# Side-chain swaps in a nanobody against a BolA family protein

The starting nanobody lays its CDR3 loop along a strand of the target, a BolA family transcriptional regulator from Alphaproteobacteria, while CDR1 and CDR2 meet a neighbouring helix.

Starting nanobody: QLQLVESGGGLVQPGGSLRLSCEASGFIFSILRTYWYRQAPGKQRELVAFITINGRTKYADSVKGRFTISRDNAKNTVYLQMNSLRPEDTAIYYCAKDVLDGRRSRKYWGKGTPVTVSS

Target: MPQLTDRLSRIHELLTEAFQPVELEITDDSAKHAGHAGARPEGETHYSVRIISAAFEGLSRVQIQRSVMLALQQEFDTGLHALALKANAPKS

A model of the two together, with the target as the first chain:
Amino acid sequence: MPQLTDRLSRIHELLTEAFQPVELEITDDSAKHAGHAGARPEGETHYSVRIISAAFEGLSRVQIQRSVMLALQQEFDTGLHALALKANAPKS
Amino acid sequence: QLQLVESGGGLVQPGGSLRLSCEASGFIFSILRTYWYRQAPGKQRELVAFITINGRTKYADSVKGRFTISRDNAKNTVYLQMNSLRPEDTAIYYCAKDVLDGRRSRKYWGKGTPVTVSS
Repeated sequence: MPQLTDRLSRIHELLTEAFQPVELEITDDSAKHAGHAGARPEGETHYSVRIISAAFEGLSRVQIQRSVMLALQQEFDTGLHALALKANAPKS
Repeated sequence: QLQLVESGGGLVQPGGSLRLSCEASGFIFSILRTYWYRQAPGKQRELVAFITINGRTKYADSVKGRFTISRDNAKNTVYLQMNSLRPEDTAIYYCAKDVLDGRRSRKYWGKGTPVTVSS
């Protein structure tokens, strides 16, 4: 099965498989500073995630954050530097 | 902007068939997954089926063998063929798509198309 090769697609797939979210938005923030200085060689280092999933029901904010970080561990191991996370359970 | 339009719903007798369509319009980028969900009155929305960008499909146990999800890339459309319909298939059916546009991925939802299975 072909794998998507860029980090944005991999993060999307990892979070989808782990949490079956009803809402998921992921933004690559790495290039937000492109107009200020020389190019950053790493690229694909900063992401924002907004995720809504029933898998978060009953969890504390710390537990939710930990579960998301664990789902993305291989990305952190290979160059993901920062993740801005908004994670919630669906409203009932 | 990306819009999803479901069509093909309606009233059908038990044992009948319907084909739902989900057409995406506006800017079209990579579609990572397309989903069909349904929500019956008084129940939670549930996944019916999905198809991924590489063609992998998955179905809820309740529809397996009766429903088929398929894709026509030339028409930018995903279908749900629903055969052997039962009264418990009555619901509003929603299309959702996970869309990648280079720097962002986002899930979009359609407005839904109603399906009623009854005599």

Numbering is sequential, without an antibody scheme. Binder Arg103, Ser105 and Lys107 pair backbone to backbone with target Asp28, Ile26 and Leu24. On the helix, binder Leu32, Asp98 and Ser105 surround His12, while Arg33 and Arg56 form salt bridges with target Glu13 and Glu17.

All structures and binding effects here are computed predictions, not measurements. Each mutant is made from, and compared with, the best design so far, called the incumbent.

## 1. What does Arg33Ile + Lys107Arg do?

Prediction: Predicted binding is greatly reduced. Isoleucine cannot keep Arg33's salt bridges to the target helix, and Lys107, which rests against target Val22, changes too. No reliable binding position emerges, so the cause is uncertain.

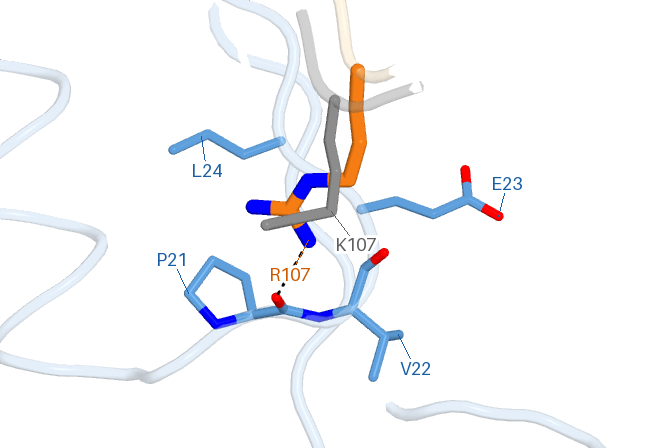
Lys107Arg beside target Val22 and Leu24, with the old side chain gray, the new one orange and target residues blue. These views use one predicted model apiece and draw its polar contacts as dashes; the description keeps to bonds found in a majority of the models.

## 2. How does Arg33His + Lys107Arg fare?

Prediction: The mutant is far inferior by the score and cannot be placed confidently. Mostly neutral histidine would also give up the salt bridges, but the shared Lys107Arg could account for both results.

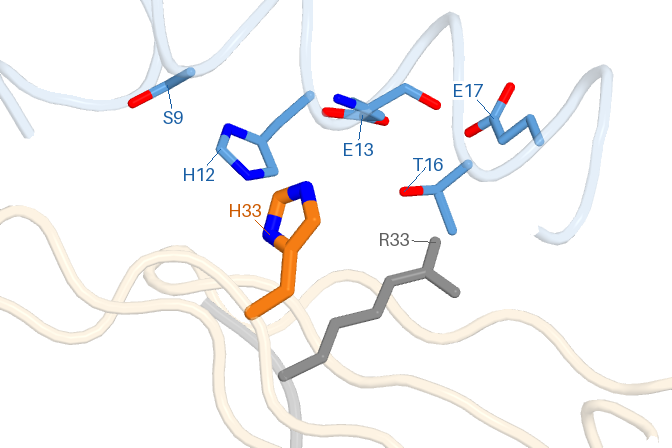
Arg33His near target Glu13, Thr16 and Glu17.

## 3. What follows from Tyr35Arg + Arg106Gly?

Prediction: The predicted effect is strongly negative. In the incumbent, Tyr35 grazes target Thr16 and Arg106 lies against target Glu25. Glycine may loosen the paired CDR3 strand, though the mutant's placement is too uncertain to tell.

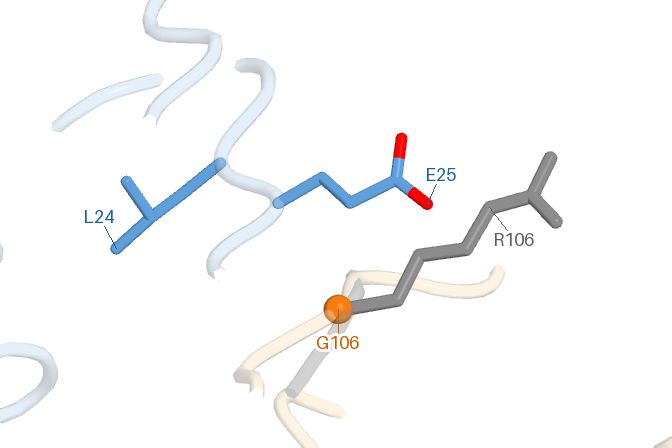
Arg106Gly, overlaid on the incumbent's pose, beside target Leu24 and Glu25.

## 4. What about Asp98Glu + Arg104Gly?

Prediction: The pair is predicted to weaken binding greatly, and gives no dependable complex. Glycine removes the side chain that forms a salt bridge with target Glu25, while the longer glutamate may misplace the hydrogen bond to target His12.

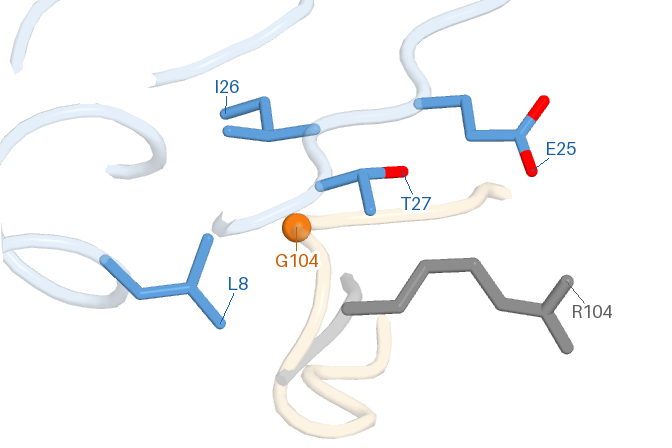
Arg104Gly, overlaid on the incumbent's pose, near target Glu25 and Thr27.

## 5. How does Arg33Asn + Arg104Tyr compare?

Prediction: Predicted binding is sharply reduced. Two arginines that pair with target glutamates, on the helix and the strand, become neutral. Lost attraction is plausible, but the new contacts are unresolved.

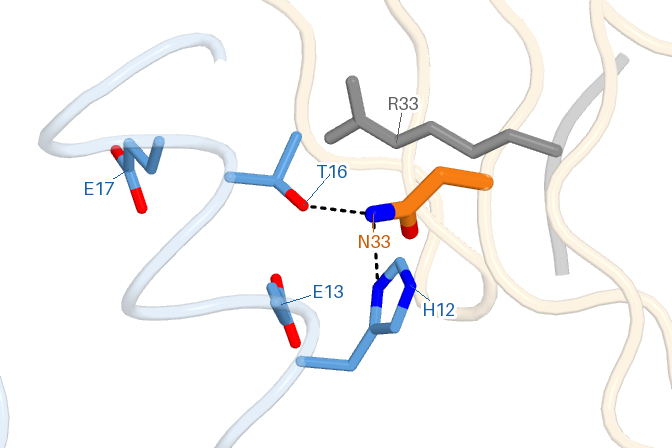
Arg33Asn near target Glu13 and Glu17.

## 6. What does Leu32Gln + Arg103Lys change?

Prediction: This mutant is much inferior by the score. Leu32 leans on target His12, whereas polar glutamine only brushes it. Binder Arg56 also loses its bridge to Glu13, and Ser105 its packing against His12, although Leu100 gains helix contacts. Lys103 retains the backbone bond to target Asp28, so disturbance around the helix may be responsible.

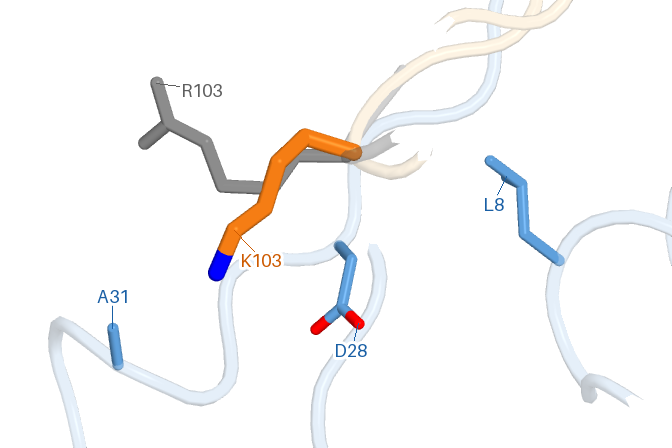
Arg103Lys near target Asp28 and Ala31.

## 7. What comes of Arg33Trp + Ser105Ile?

Prediction: Predicted binding is greatly improved, and this mutant becomes the incumbent. Trp33 trades salt bridges for packing across target His12 and Thr16. Ile105 gives up serine's hydrogen bond to His12 but nestles against it and target Leu8, keeping the backbone pairing. Binder Tyr35 also settles against Thr16. Covering this helix face with nonpolar surface seems to outweigh the lost polar bonds, though neither swap is tested alone.

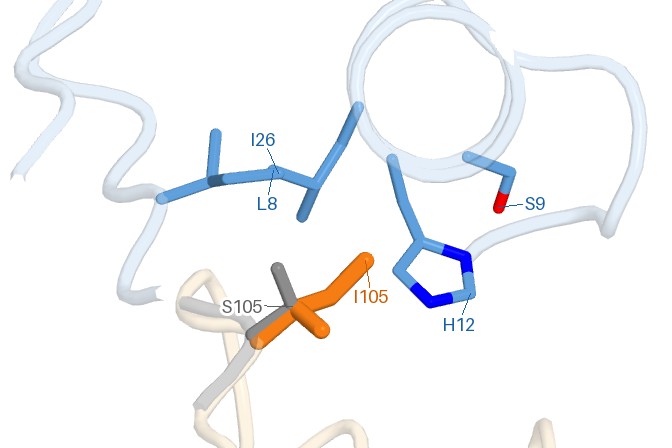
Ser105Ile among target Leu8, His12 and Ile26.

## 8. How does Asp98Glu + Leu100Ile fare?

Prediction: The predicted effect is heavily negative, with no trustworthy placement. Leu100 only skims target Leu8, whereas Asp98 hydrogen-bonds to target His12. Both mutants carrying Glu98 do poorly, suggesting that side-chain length matters here.

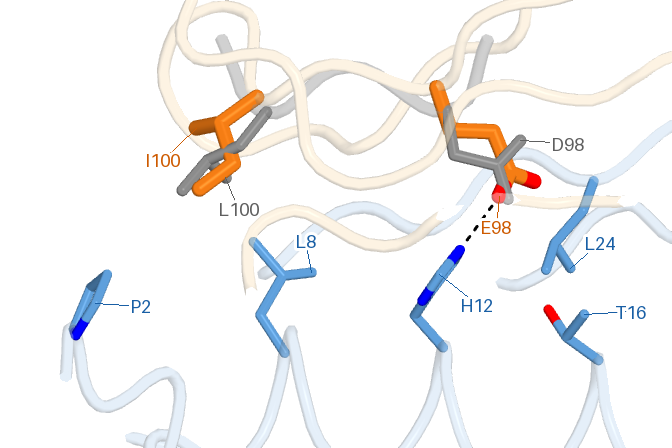
Asp98Glu + Leu100Ile near target Leu8 and His12.

## 9. What does Arg103Tyr + Arg106Trp do?

Prediction: The swaps are predicted to weaken binding substantially. Tyr103 keeps the backbone bond to target Asp28, Trp106 still meets target Glu25, and binder Lys58 gains a salt bridge to Glu17. The contacts do not explain the loss; less positive charge beside an acidic strand might.

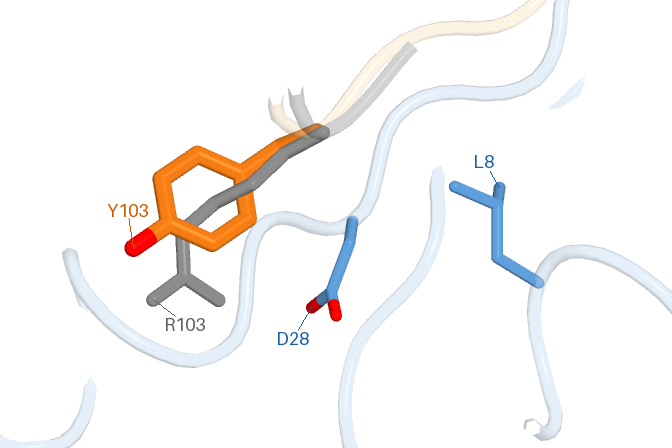
Arg103Tyr near target Leu8 and Asp28.

## 10. What about Thr34Asp + Thr57Ile?

Prediction: The mutant is superior by the score, and both swaps carry forward. Neither position, in CDR1 and CDR2 respectively, touches the target consistently before or after, so contacts leave the gain unexplained.

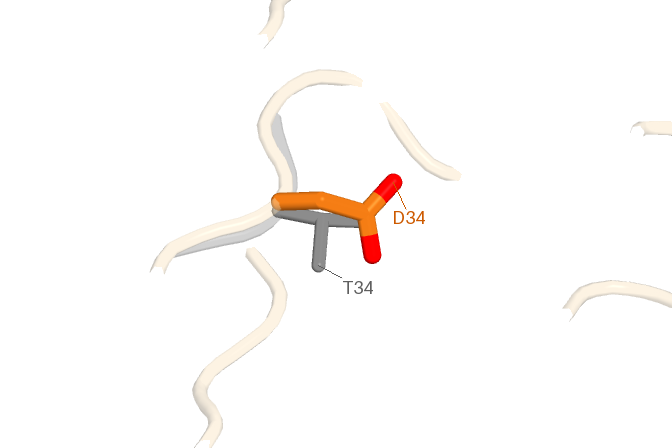
Thr34Asp, with no target residue close enough to draw.

## 11. What follows from Arg104Ser + Ile105Tyr?

Prediction: Predicted binding is much reduced. Ser104 hydrogen-bonds to target Thr27 but forfeits the Glu25 salt bridge. Tyr105 retains isoleucine's contacts and adds a hydrogen bond to target Ser9. Meanwhile, binder Leu32 loses its packing against His12 and Lys107 its backbone bond to Leu24, as framework Gln44 and Leu47 gain contacts. The bulkier ring may shift the nanobody unfavorably.

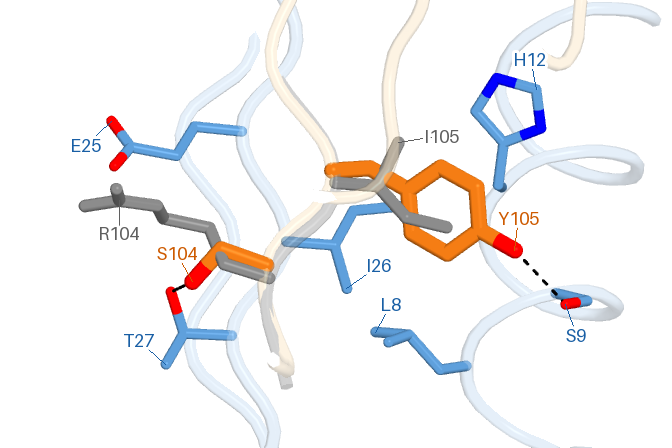
Arg104Ser + Ile105Tyr near target Ser9, His12, Glu25 and Thr27.

## 12. How does Ile53Arg + Arg106Lys compare?

Prediction: Predicted binding is essentially unchanged, so the incumbent stays. Ile53 hardly reaches target Leu4, and arginine finds no lasting partner. Lys106 preserves the packing against target Glu25 and avoids a close approach to the target's positive Arg50, without evident net benefit.

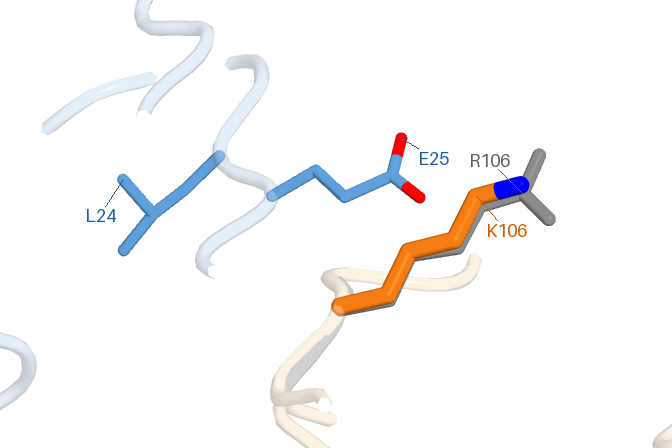
Arg106Lys beside target Leu24 and Glu25.

## 13. What does Trp33Ser + Arg103Ile change?

Prediction: By the score, the result is far inferior. The incumbent's tryptophan covers target His12, Glu13 and Thr16, while little serine scarcely reaches His12. Ile103 holds the backbone bond and adds contact with target Thr27. Lost helix coverage is a likely cause, though removing the charge at 103 may contribute.

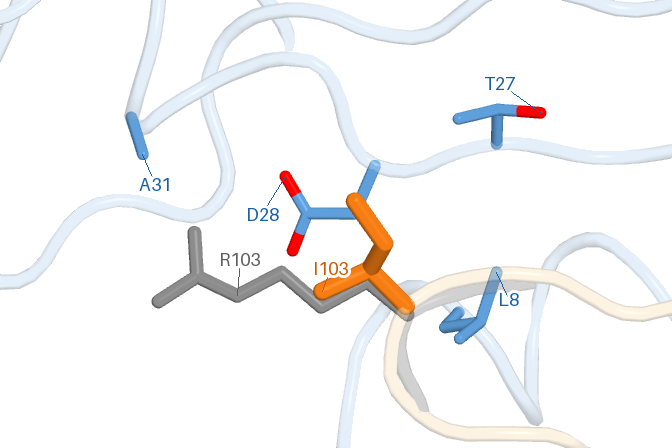
Arg103Ile beside target Thr27 and Asp28.

## 14. What comes of Arg56Tyr + Lys107Phe?

Prediction: The predicted effect is markedly negative. Tyrosine cannot reproduce Arg56's salt bridges to target Glu13 and Glu17, and phenylalanine replaces a flexible, charged chain beside target Val22. Either could matter, as the modelled complex is unreliable.

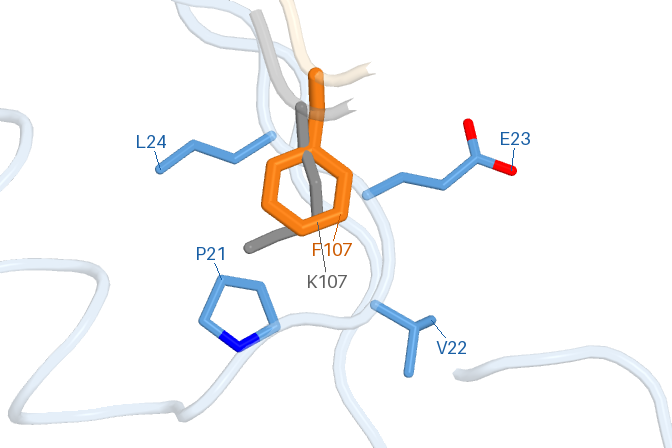
Lys107Phe near target Val22, Glu23 and Leu24.

## 15. How does Arg103Gly + Arg106Gln fare?

Prediction: These swaps are predicted to weaken binding. Even glycine maintains the backbone bond to target Asp28, but Gln106 makes only glancing contact with target Leu24 and Glu25. Looser packing and less positive charge may both play a part.

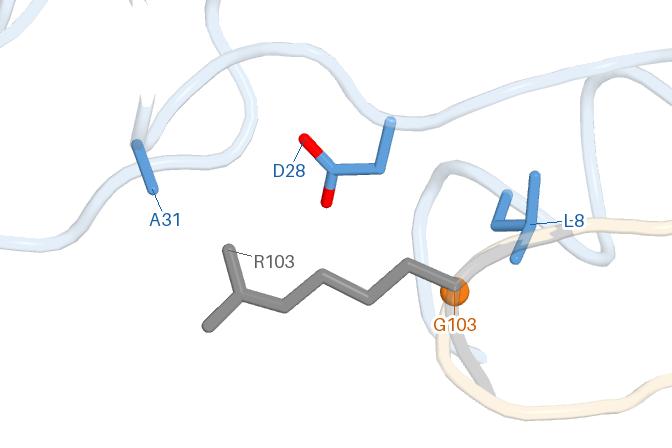
Arg103Gly near target Asp28 and Ala31.

## 16. What does Asp98Ser + Arg104Phe do?

Prediction: Predicted binding is severely reduced, and no convincing arrangement emerges. Phenylalanine cannot form Arg104's salt bridge with target Glu25, and serine may be too short to replace Asp98's hydrogen bond to target His12.

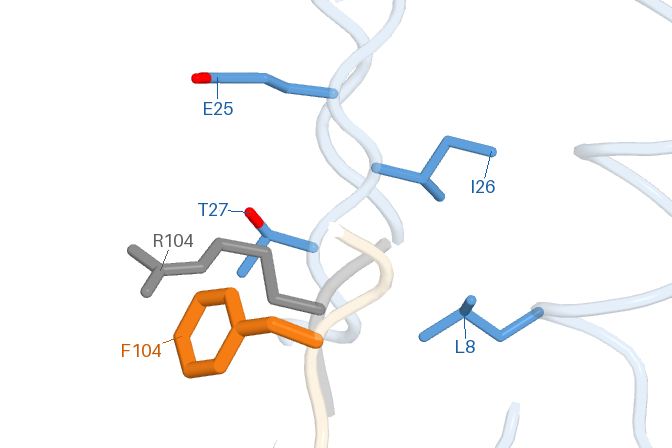
Arg104Phe near target Glu25 and Thr27.

## 17. What about Phe29Gly + Leu100Arg?

Prediction: The pair is predicted to strengthen binding and is kept. Where leucine merely grazes target Leu8, Arg100 lies against it, forms a salt bridge with Asp6 and hydrogen-bonds to Ser9. Binder Arg103 also gains packing against target Asp28. Position 29 has no persistent contact either way, making Arg100 the likelier, though unproven, contributor.

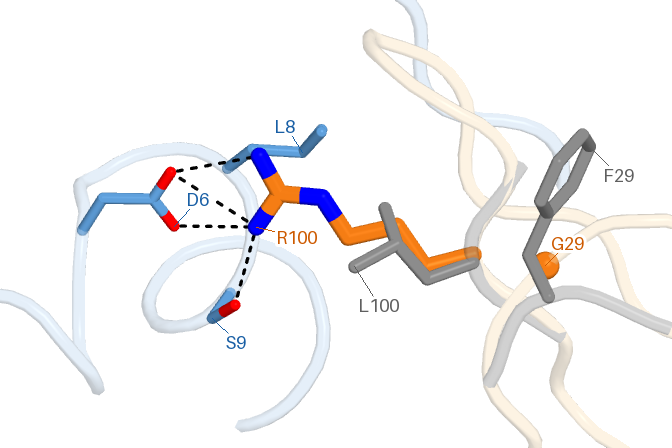
Phe29Gly + Leu100Arg, with target Asp6, Leu8 and Ser9.

## What does this target want from a binder?

The best design carries Phe29Gly + Arg33Trp + Thr34Asp + Thr57Ile + Leu100Arg + Ser105Ile. It is far superior to the start by the score, and its interface is modelled confidently.

Final nanobody: QLQLVESGGGLVQPGGSLRLSCEASGFIGSILWDYWYRQAPGKQRELVAFITINGRIKYADSVKGRFTISRDNAKNTVYLQMNSLRPEDTAIYYCAKDVRDGRRIRKYWGKGTPVTVSS

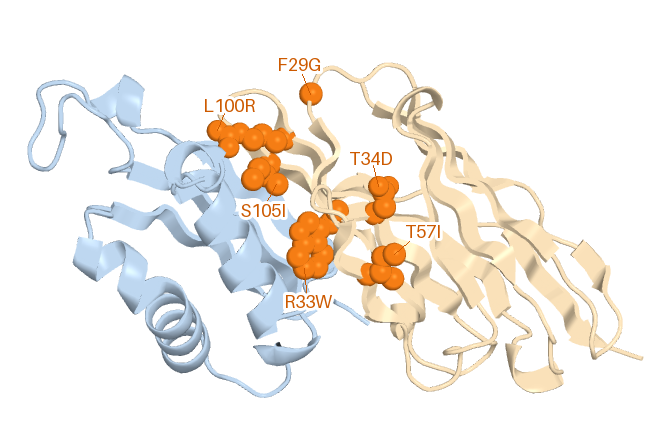
The final complex, with the target pale blue, the binder pale orange and side chains that differ from the start as orange spheres.

The predictions favor nonpolar cover over target Leu8, His12 and Thr16, supplied by binder Leu32, Trp33 and Ile105, with a short aspartate at 98 hydrogen-bonding to His12. Around that patch they favor positive side chains: binder Arg56, Arg100 and Arg104 pair with target Glu17, Asp6 and Glu25. Along the strand, the backbone at binder positions 103, 105 and 107 holds the alignment, and framework Trp109 contacts target Val22. Arginine suits 103, while either arginine or lysine appears acceptable at 106.

Because the swaps come in pairs, rules for single positions remain inferences. The predictions argue against replacing Asp98, putting small or polar side chains at 32 and 33, and stripping positive charge from the CDR3 stretch facing the acidic strand, even when its backbone bonds survive.